# Substitutions in a minibinder against NusA

The target is transcription termination factor NusA from Cyanophyceae, possibly a single domain of it: MLEYKNNFKGYFKLLGGNLMTQDIDVDIDELKEFIDTLQYFQDVMSDRFQAVEYDWNRCDESWEGESKKRFTSDFEEVYDRTKRTLTAGEDALEWLKKYYQILEDFERF

The starting binder has 80 residues: DDGLSDDEKPQIIKQAYDNVAEEASEISDKLLPKLKRFRDRVKASDLPGSLKKAKLKLAKALKKLLKNMKKEFKESAKAL

Modelled complex:
Amino acid sequence: MLEYKNNFKGYFKLLGGNLMTQDIDVDIDELKEFIDTLQYFQDVMSDRFQAVEYDWNRCDESWEGESKKRFTSDFEEVYDRTKRTLTAGEDALEWLKKYYQILEDFERF
Amino acid sequence: DDGLSDDEKPQIIKQAYDNVAEEASEISDKLLPKLKRFRDRVKASDLPGSLKKAKLKLAKALKKLLKNMKKEFKESAKAL
């Protein structure tokens, strides 16, 4: 690998030159693009969910009766599930970014 | 909300969730084939075993997250 010093230093740059050329097809920058796209996806879903919350709060204030009680029970369960999904997604993205950074540091230095 | 019956209110919320689930599916369906092609290229590469394993682990985690989010939004919309 380039070797060495720098962009391909030390213990992580012991690859043959030919292998480094082939490795361009599996570039770590592509992994970063996937992570960035998933972060964008997470942000969009969070924004869409805030719009759902807004619509619910307006309906909740003006709606009464037995039909509301039934729908509220179902909605609250789905709402909690959605919140947990978004929280879990953000936590997973934080882990993925940390792991990516370690991998990038290893591969480039 | 003037002009909305109590019967129309749940339909608005259900439609909003359906839209969320549809958007999640559209984004996921665009990304999953790209992740598969990336994984196939890593498997076919001459990368050292430890580096290959690390890249596959990250790509698998990305795929799992994307599939789980798609599934959860779809099931949430369906349950409502």
């Amino acid at each position: 690998m380039l070797e060495y010093k720098n962009n391909f230093k030390g213990y992580f740059k012991l690859l043959g030159g030919n292998l480094m050329t082939q490795d361009i097809d599996v570039d770590i920058d592509e992994l970063k693009e996937f992570i960035d796209t998933l972060q964008y996806f997470q942000d969009v879903m969070s924004d869409r969910f805030q719009a759902v919350e807004y619509d619910w709060n307006r309906c909740d204030e003006s709606w009464e009766g037995e039909s509301k009680k039934r729908f509220t029970s179902d909605f609250e369960e789905v709402y909690d599930r959605t919140k947990r999904t978004l929280t879990a997604g953000e936590d997973a993205l934080e882990w993925l970014k940390k792991y990516y950074q370690i991998l990038e540091d290893f591969e480039r230095f | 909300d003037d002009g909305l019956s109590d019967d129309e209110k749940p339909q608005i919320i259900k439609q909003a969730y359906d839209n969320v689930a549809e958007e999640a599916s559209e984004i996921s369906d665009k990304l999953l084939p790209k992740l598969k092609r990336f994984r196939d290229r890593v498997k076919a590469s001459d990368l050292p075993g430890s580096l290959k394993k690390a890249k596959l682990k990250l790509a698998k985690a990305l795929k799992k997250l994307l599939k789980n989010m798609k599934k959860e939004f779809k099931e949430s919309a369906k349950a409502l």

The site is a long, mostly helical surface. Its hydrophobic stripe runs from target Trp63 and Phe71 through target Phe41 to target Phe34 and Leu96, with charged residues along the edges. The binder lays two helices across it.

All structures and binding outcomes here are computed, not measured. Each round is compared with the parent sequence, meaning the best design so far. Target residues are labelled as such, and all others belong to the binder.

## 1. L31Q+K34W

With L31Q+K34W, the binder is predicted to bind less tightly. Gln31 meets target Thr37 as leucine does, while Trp34 keeps target Phe34 and adds target Glu33. A polar amide may suit this greasy stretch poorly, but the two effects cannot be separated.

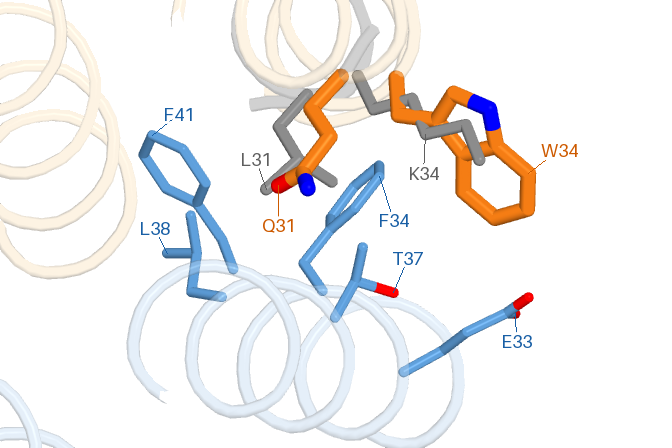
L31Q and K34W near target Glu33, Phe34 and Thr37, with old side chains gray, new ones orange and target residues blue. Here and below, any dashes link polar atoms that lie close in one sampled model; a bond that most other predictions lack is treated as absent in the text.

## 2. L47Y+A79I

L47Y+A79I is a probable improvement in the calculations. Ala79 only grazes target Val78, whereas isoleucine rests against target Asp74, Glu77, Val78 and Arg81. In the loop, Tyr47 gives up target Val26, so the larger hydrophobic group at 79 is the likelier contributor. Both substitutions carry forward.

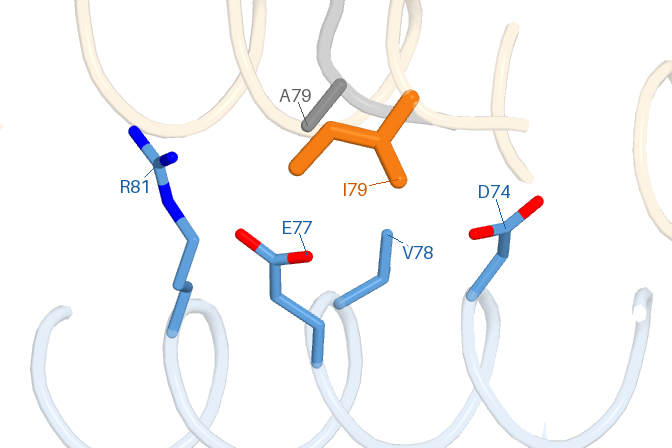
A79I beside target Asp74, Glu77, Val78 and Arg81.

## 3. E23M+I79Y

As modelled, the E23M+I79Y variant may well bind less tightly than the parent sequence. Met23 loses the salt bridge to target Arg48 and touches target Phe8 instead. Tyr79, despite its size, loses target Arg81. Either loss could matter.

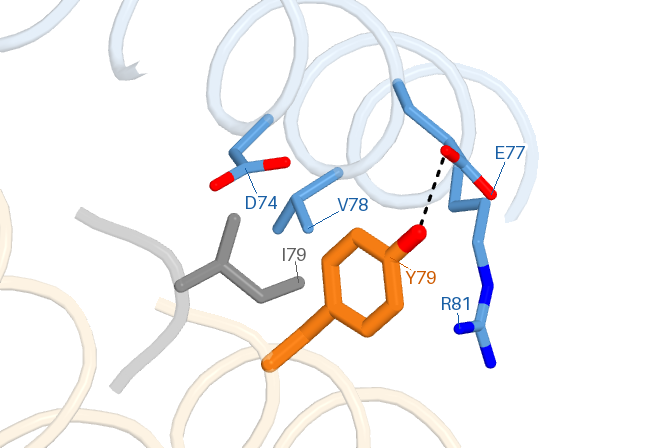
I79Y with target Asp74, Glu77, Val78 and Arg81.

## 4. K9W+A24F

The calculations indicate that K9W+A24F strongly disfavors complex formation. Trp9 reaches target Asp55 and Arg58 but forfeits lysine's hydrogen bonds to target Ser62. Phe24 keeps target Phe41 and loses target Met45. Missing hydrogen bonds and crowding in the middle of helix 1 are both plausible causes.

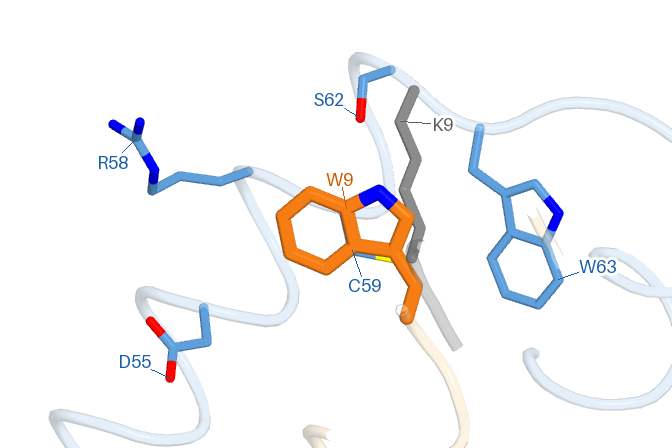
K9W among target Asp55, Arg58, Cys59, Ser62 and Trp63.

## 5. D6F+F73L

As a result of D6F+F73L, predicted affinity is neither clearly gained nor lost. Phe6 lies against target Trp63, as aspartate does. Leu73 retains target Met45 and trades target Thr85 for target Phe41, suggesting that another sizeable hydrophobic residue can serve here. The parent sequence stays.

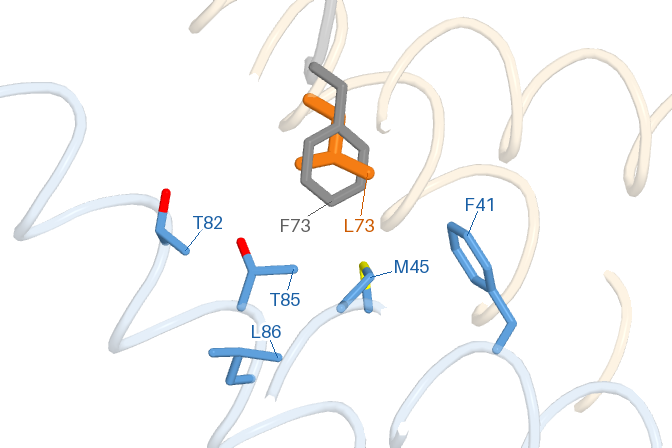
F73L near target Phe41, Met45 and Thr85.

## 6. E23M+E72V

Should the binder carry E23M+E72V, its affinity is expected to fall sharply. In the parent sequence, Glu23 pairs with target Arg48 and Glu72 with target Arg81. Neither replacement can form a salt bridge, which may explain the drop, although the variant cannot be placed reliably enough to read its contacts.

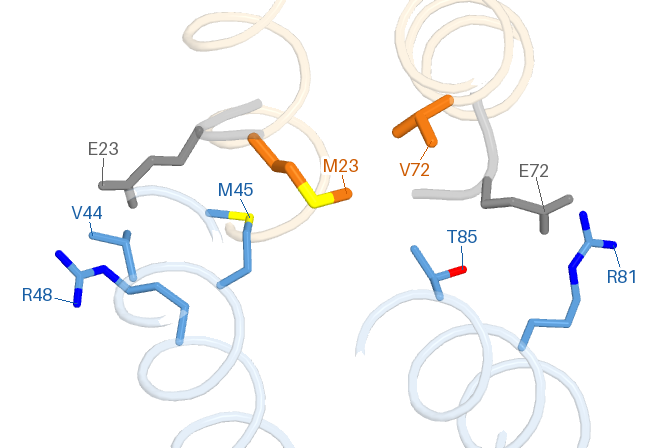
E23M and E72V laid onto the earlier design's pose, near target Arg48 and Arg81.

## 7. K34A+E72P

With K34A+E72P, the modelled binder appears to hold the target less tightly. Salt bridges from Lys34 to target Glu33 and from Glu72 to target Arg81 both disappear. Pro72 still touches target Thr85, but proline lacks a backbone amide hydrogen and may also strain helix 2.

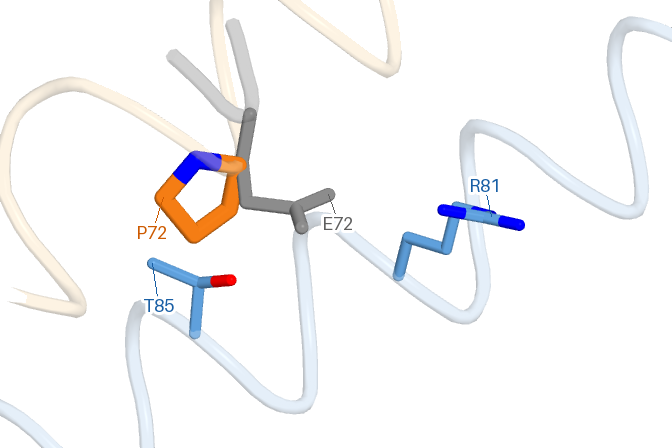
E72P beside target Arg81 and Thr85.

## 8. S76Y+L80H

For S76Y+L80H, the prediction is a probable large impairment. Leu80 nestles against target Phe71, Asp74, Phe75 and Val78, whereas histidine only skims the first two. Tyr76 hardly engages target Val78. The binder's tail seems to lose its hydrophobic seat, through polarity at 80, bulk at 76, or both.

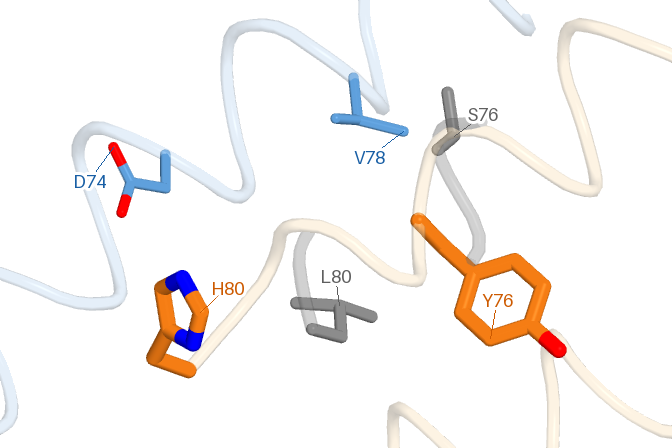
S76Y and L80H near target Asp74 and Val78, with the old binder laid onto the new pose.

## 9. F38N+P48Y

By prediction, the F38N+P48Y variant may well bind as tightly as the parent sequence. Asn38 keeps target Phe34 while losing target Glu30, and loop position 48 has no lasting contact in either form. The ring at 38 looks dispensable, but neither substitution is kept.

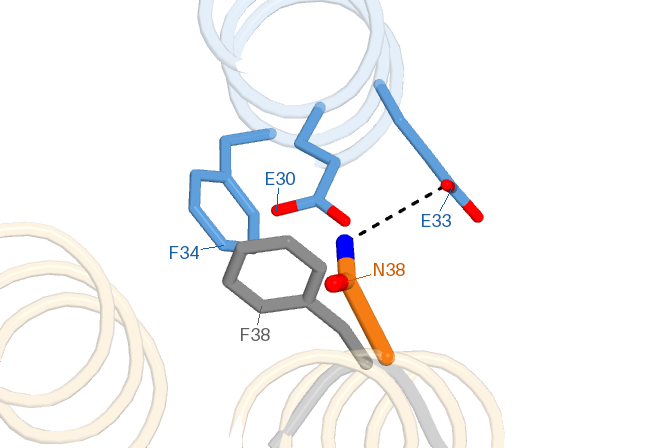
F38N near target Glu30, Glu33 and Phe34, with the old binder laid onto the new pose.

## 10. K9M+S76F

The calculations indicate that K9M+S76F heavily disfavors the complex. Met9 preserves packing with target Cys59 and Trp63 but loses the hydrogen bonds to target Ser62. Phe76 reaches only target Val78, as serine does. This echoes rounds 4 and 8 without isolating either position.

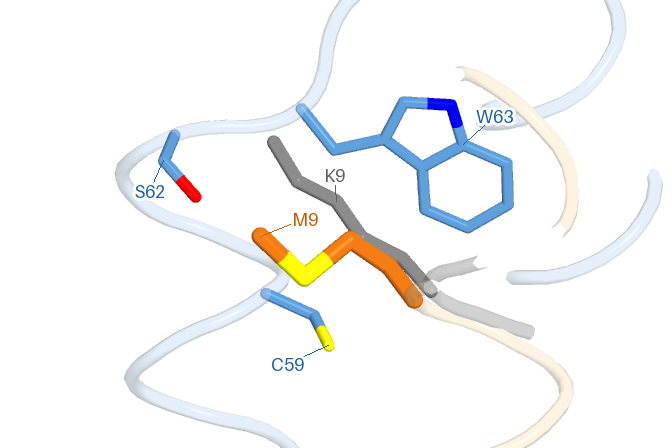
K9M beside target Cys59, Ser62 and Trp63.

## 11. I12F+S76G

As a result of I12F+S76G, predicted affinity is gained. Ile12 scarcely reaches target Asp55, while the phenylalanine ring covers both target Asp55 and Cys59. Gly76 has less contact with target Val78 than serine, so the added ring is the more plausible source. Both substitutions enter the parent sequence.

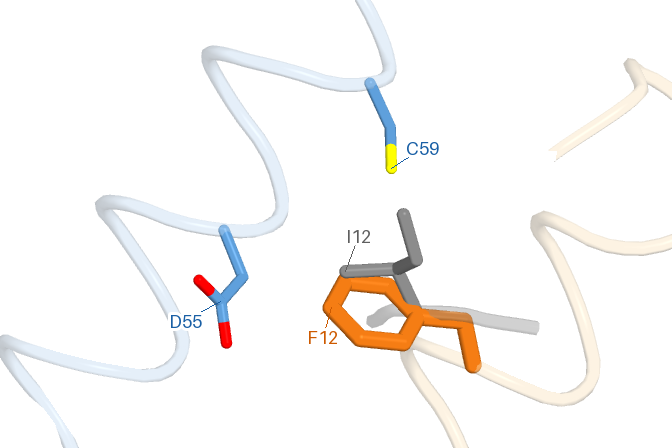
I12F beside target Asp55 and Cys59.

## 12. K9N+F12K+L58Y+F73G

Should the binder carry K9N+F12K+L58Y+F73G, its computed affinity falls steeply. Asn9 loses the hydrogen bonds to target Ser62, Tyr58 leaves target Tyr99 and Tyr100, and Gly73 has no side chain to offer target Met45 and Thr82. The binder shifts, and a new salt bridge from Lys12 to target Asp55 evidently cannot compensate.

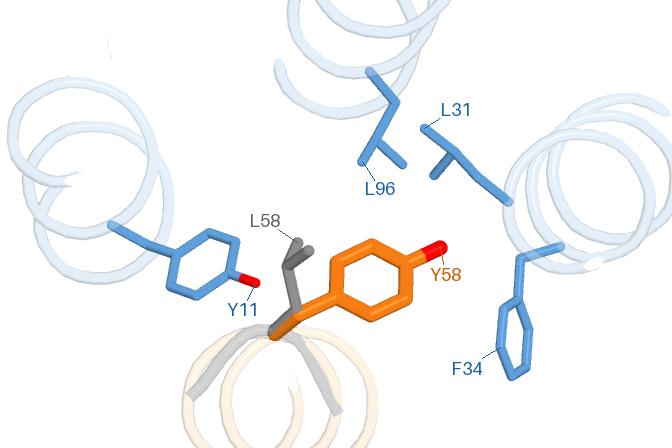
L58Y near target Leu31, Phe34 and Leu96, with the old binder laid onto the new pose.

## 13. P10E+F73K

With P10E+F73K, the binder is predicted to bind far less tightly. Glu10 keeps proline's partners and adds a salt bridge to target Arg70. Lys73, however, lets go of target Met45 and Thr82, and the binder moves. A charge probably fits badly where phenylalanine or leucine can sit.

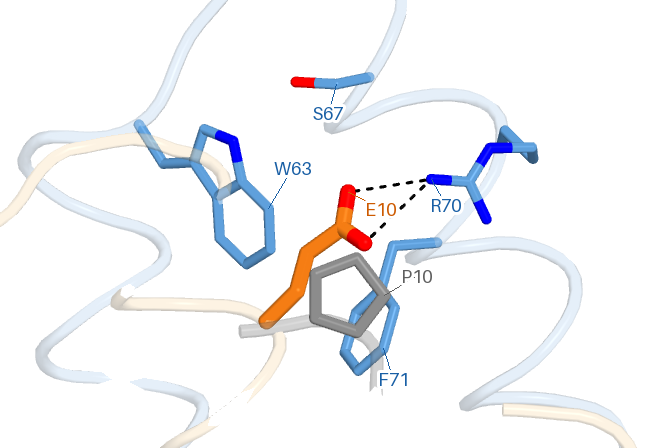
P10E among target Trp63, Ser67, Arg70 and Phe71.

## 14. A24L+K34Y

A24L+K34Y is computed to be a probable impairment. Leu24 adds target Val44 and Met45, and Tyr34 adds target Glu33. Yet the binder repositions, and Tyr17 loses its hydrogen bond to target Thr82. Extra local bulk may disturb the fit farther along the helix.

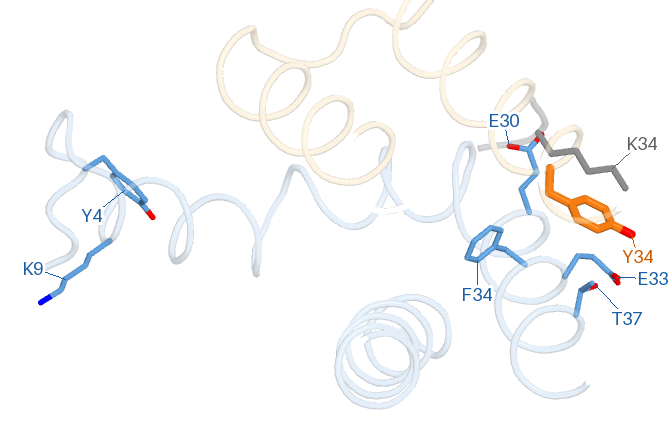
K34Y near target Glu30, Glu33, Phe34 and Thr37.

## 15. I27W+L58V

In the model, the I27W+L58V variant may well match the parent sequence in affinity. Trp27 keeps target Phe41 and adds target Tyr40. The shorter Val58 loses target Tyr100 but retains target Leu31, Leu96 and Tyr99. These hydrophobic swaps may be harmless or may cancel, and neither is kept.

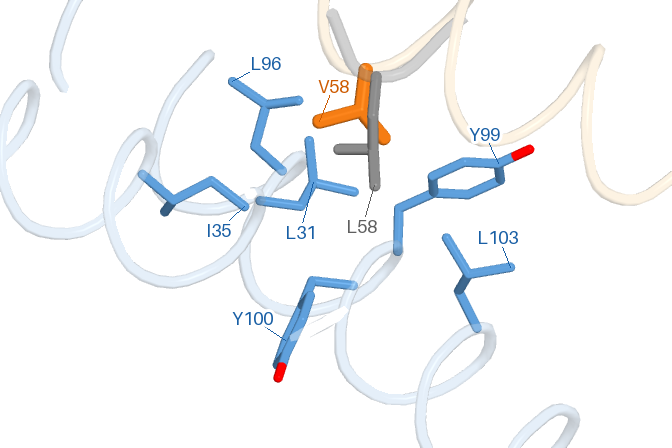
L58V among target Leu31, Leu96, Tyr99 and Tyr100.

## 16. V42I+L80P

The calculations indicate that V42I+L80P disfavors complex formation. Position 42 has little contact to lose. Pro80 keeps only target Asp74, abandoning target Phe71, Phe75 and Val78, and the binder shifts. As in round 8, losing the terminal leucine is a likely cost.

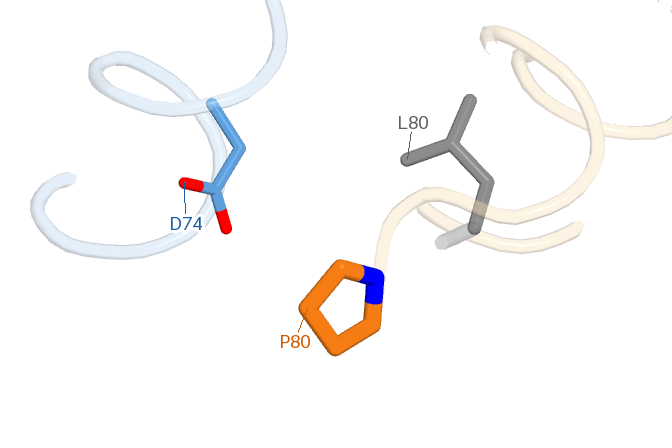
L80P beside target Asp74, with the old binder laid onto the new pose.

## 17. S28I+R41A+Y47L+G76S

S28I+R41A+Y47L+G76S results in a predicted gain in affinity. Ile28 settles against target Phe41, which serine only brushes, and Ser76 regains target Val78. Ala41 exchanges a salt bridge with target Glu30 for contact with target Val26 and Asp27, while Leu47 drops a hydrogen bond to target Asp27. Better hydrophobic coverage may outweigh those polar losses, though no substitution is tested alone. All four carry forward.

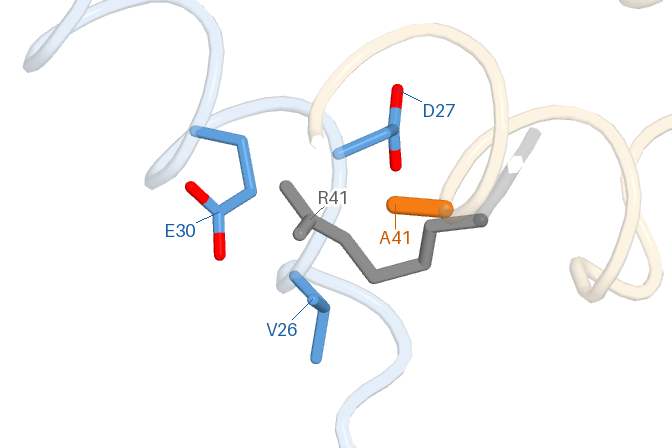
R41A near target Val26, Asp27 and Glu30, with the old binder laid onto the new pose.

## 18. D1P+K78E

Should the binder carry D1P+K78E, its affinity is expected to hold about steady. Pro1 picks up target Asp55 and Arg58, but Phe12 loses target Cys59. Position 78 makes no consistent contact with either charge. The parent sequence is unchanged.

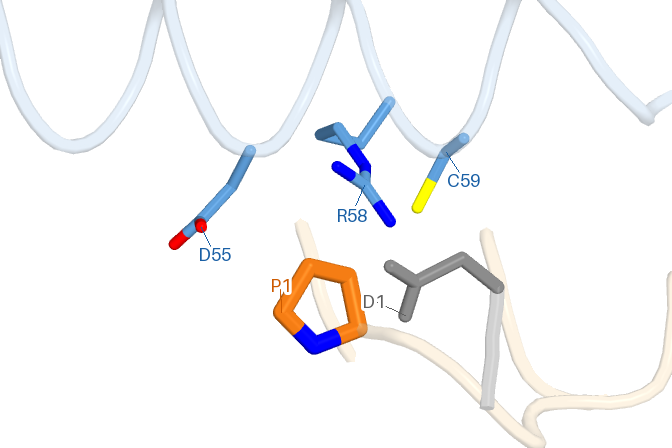
D1P near target Asp55, Arg58 and Cys59, with the old binder laid onto the new pose.

## What this target wants

The best design overall comes from round 17: DDGLSDDEKPQFIKQAYDNVAEEASEIIDKLLPKLKRFRDAVKASDLPGSLKKAKLKLAKALKKLLKNMKKEFKESAKIL

It differs from the start by I12F+S28I+R41A+A79I, since positions 47 and 76 return to their starting residues. It is predicted to bind far better than the start, with a confidently modelled interface.

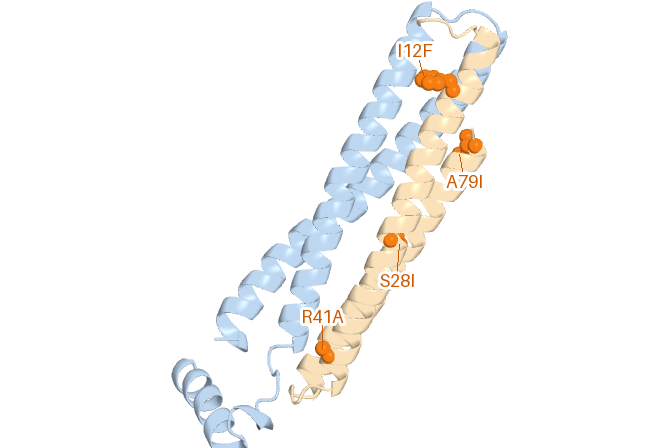
The whole final complex, with the target pale blue, the binder pale orange and side chains that differ from the start as orange spheres.

The predictions favor hydrophobic coverage along the whole site: Phe12 by target Cys59, Ile28 on target Phe41, phenylalanine or leucine at 73, and Ile79 and Leu80 around target Val78. Ile13, Tyr17, Leu62 and Met69 also line the interface but are never varied.

They also favor keeping specific polar partners: Lys9 with target Ser62, Glu23 with target Arg48, and Glu72 with target Arg81. Small residues seem preferable at 24 and 76, while positions 6, 27 and 38 appear more forgiving.

Because substitutions always arrive in groups, these assignments remain inferences. With that caution, the predictions argue against bulk at 24 or 76, glycine or lysine at 73, proline at 72 or 80, and trading those polar pairs for more hydrophobic surface.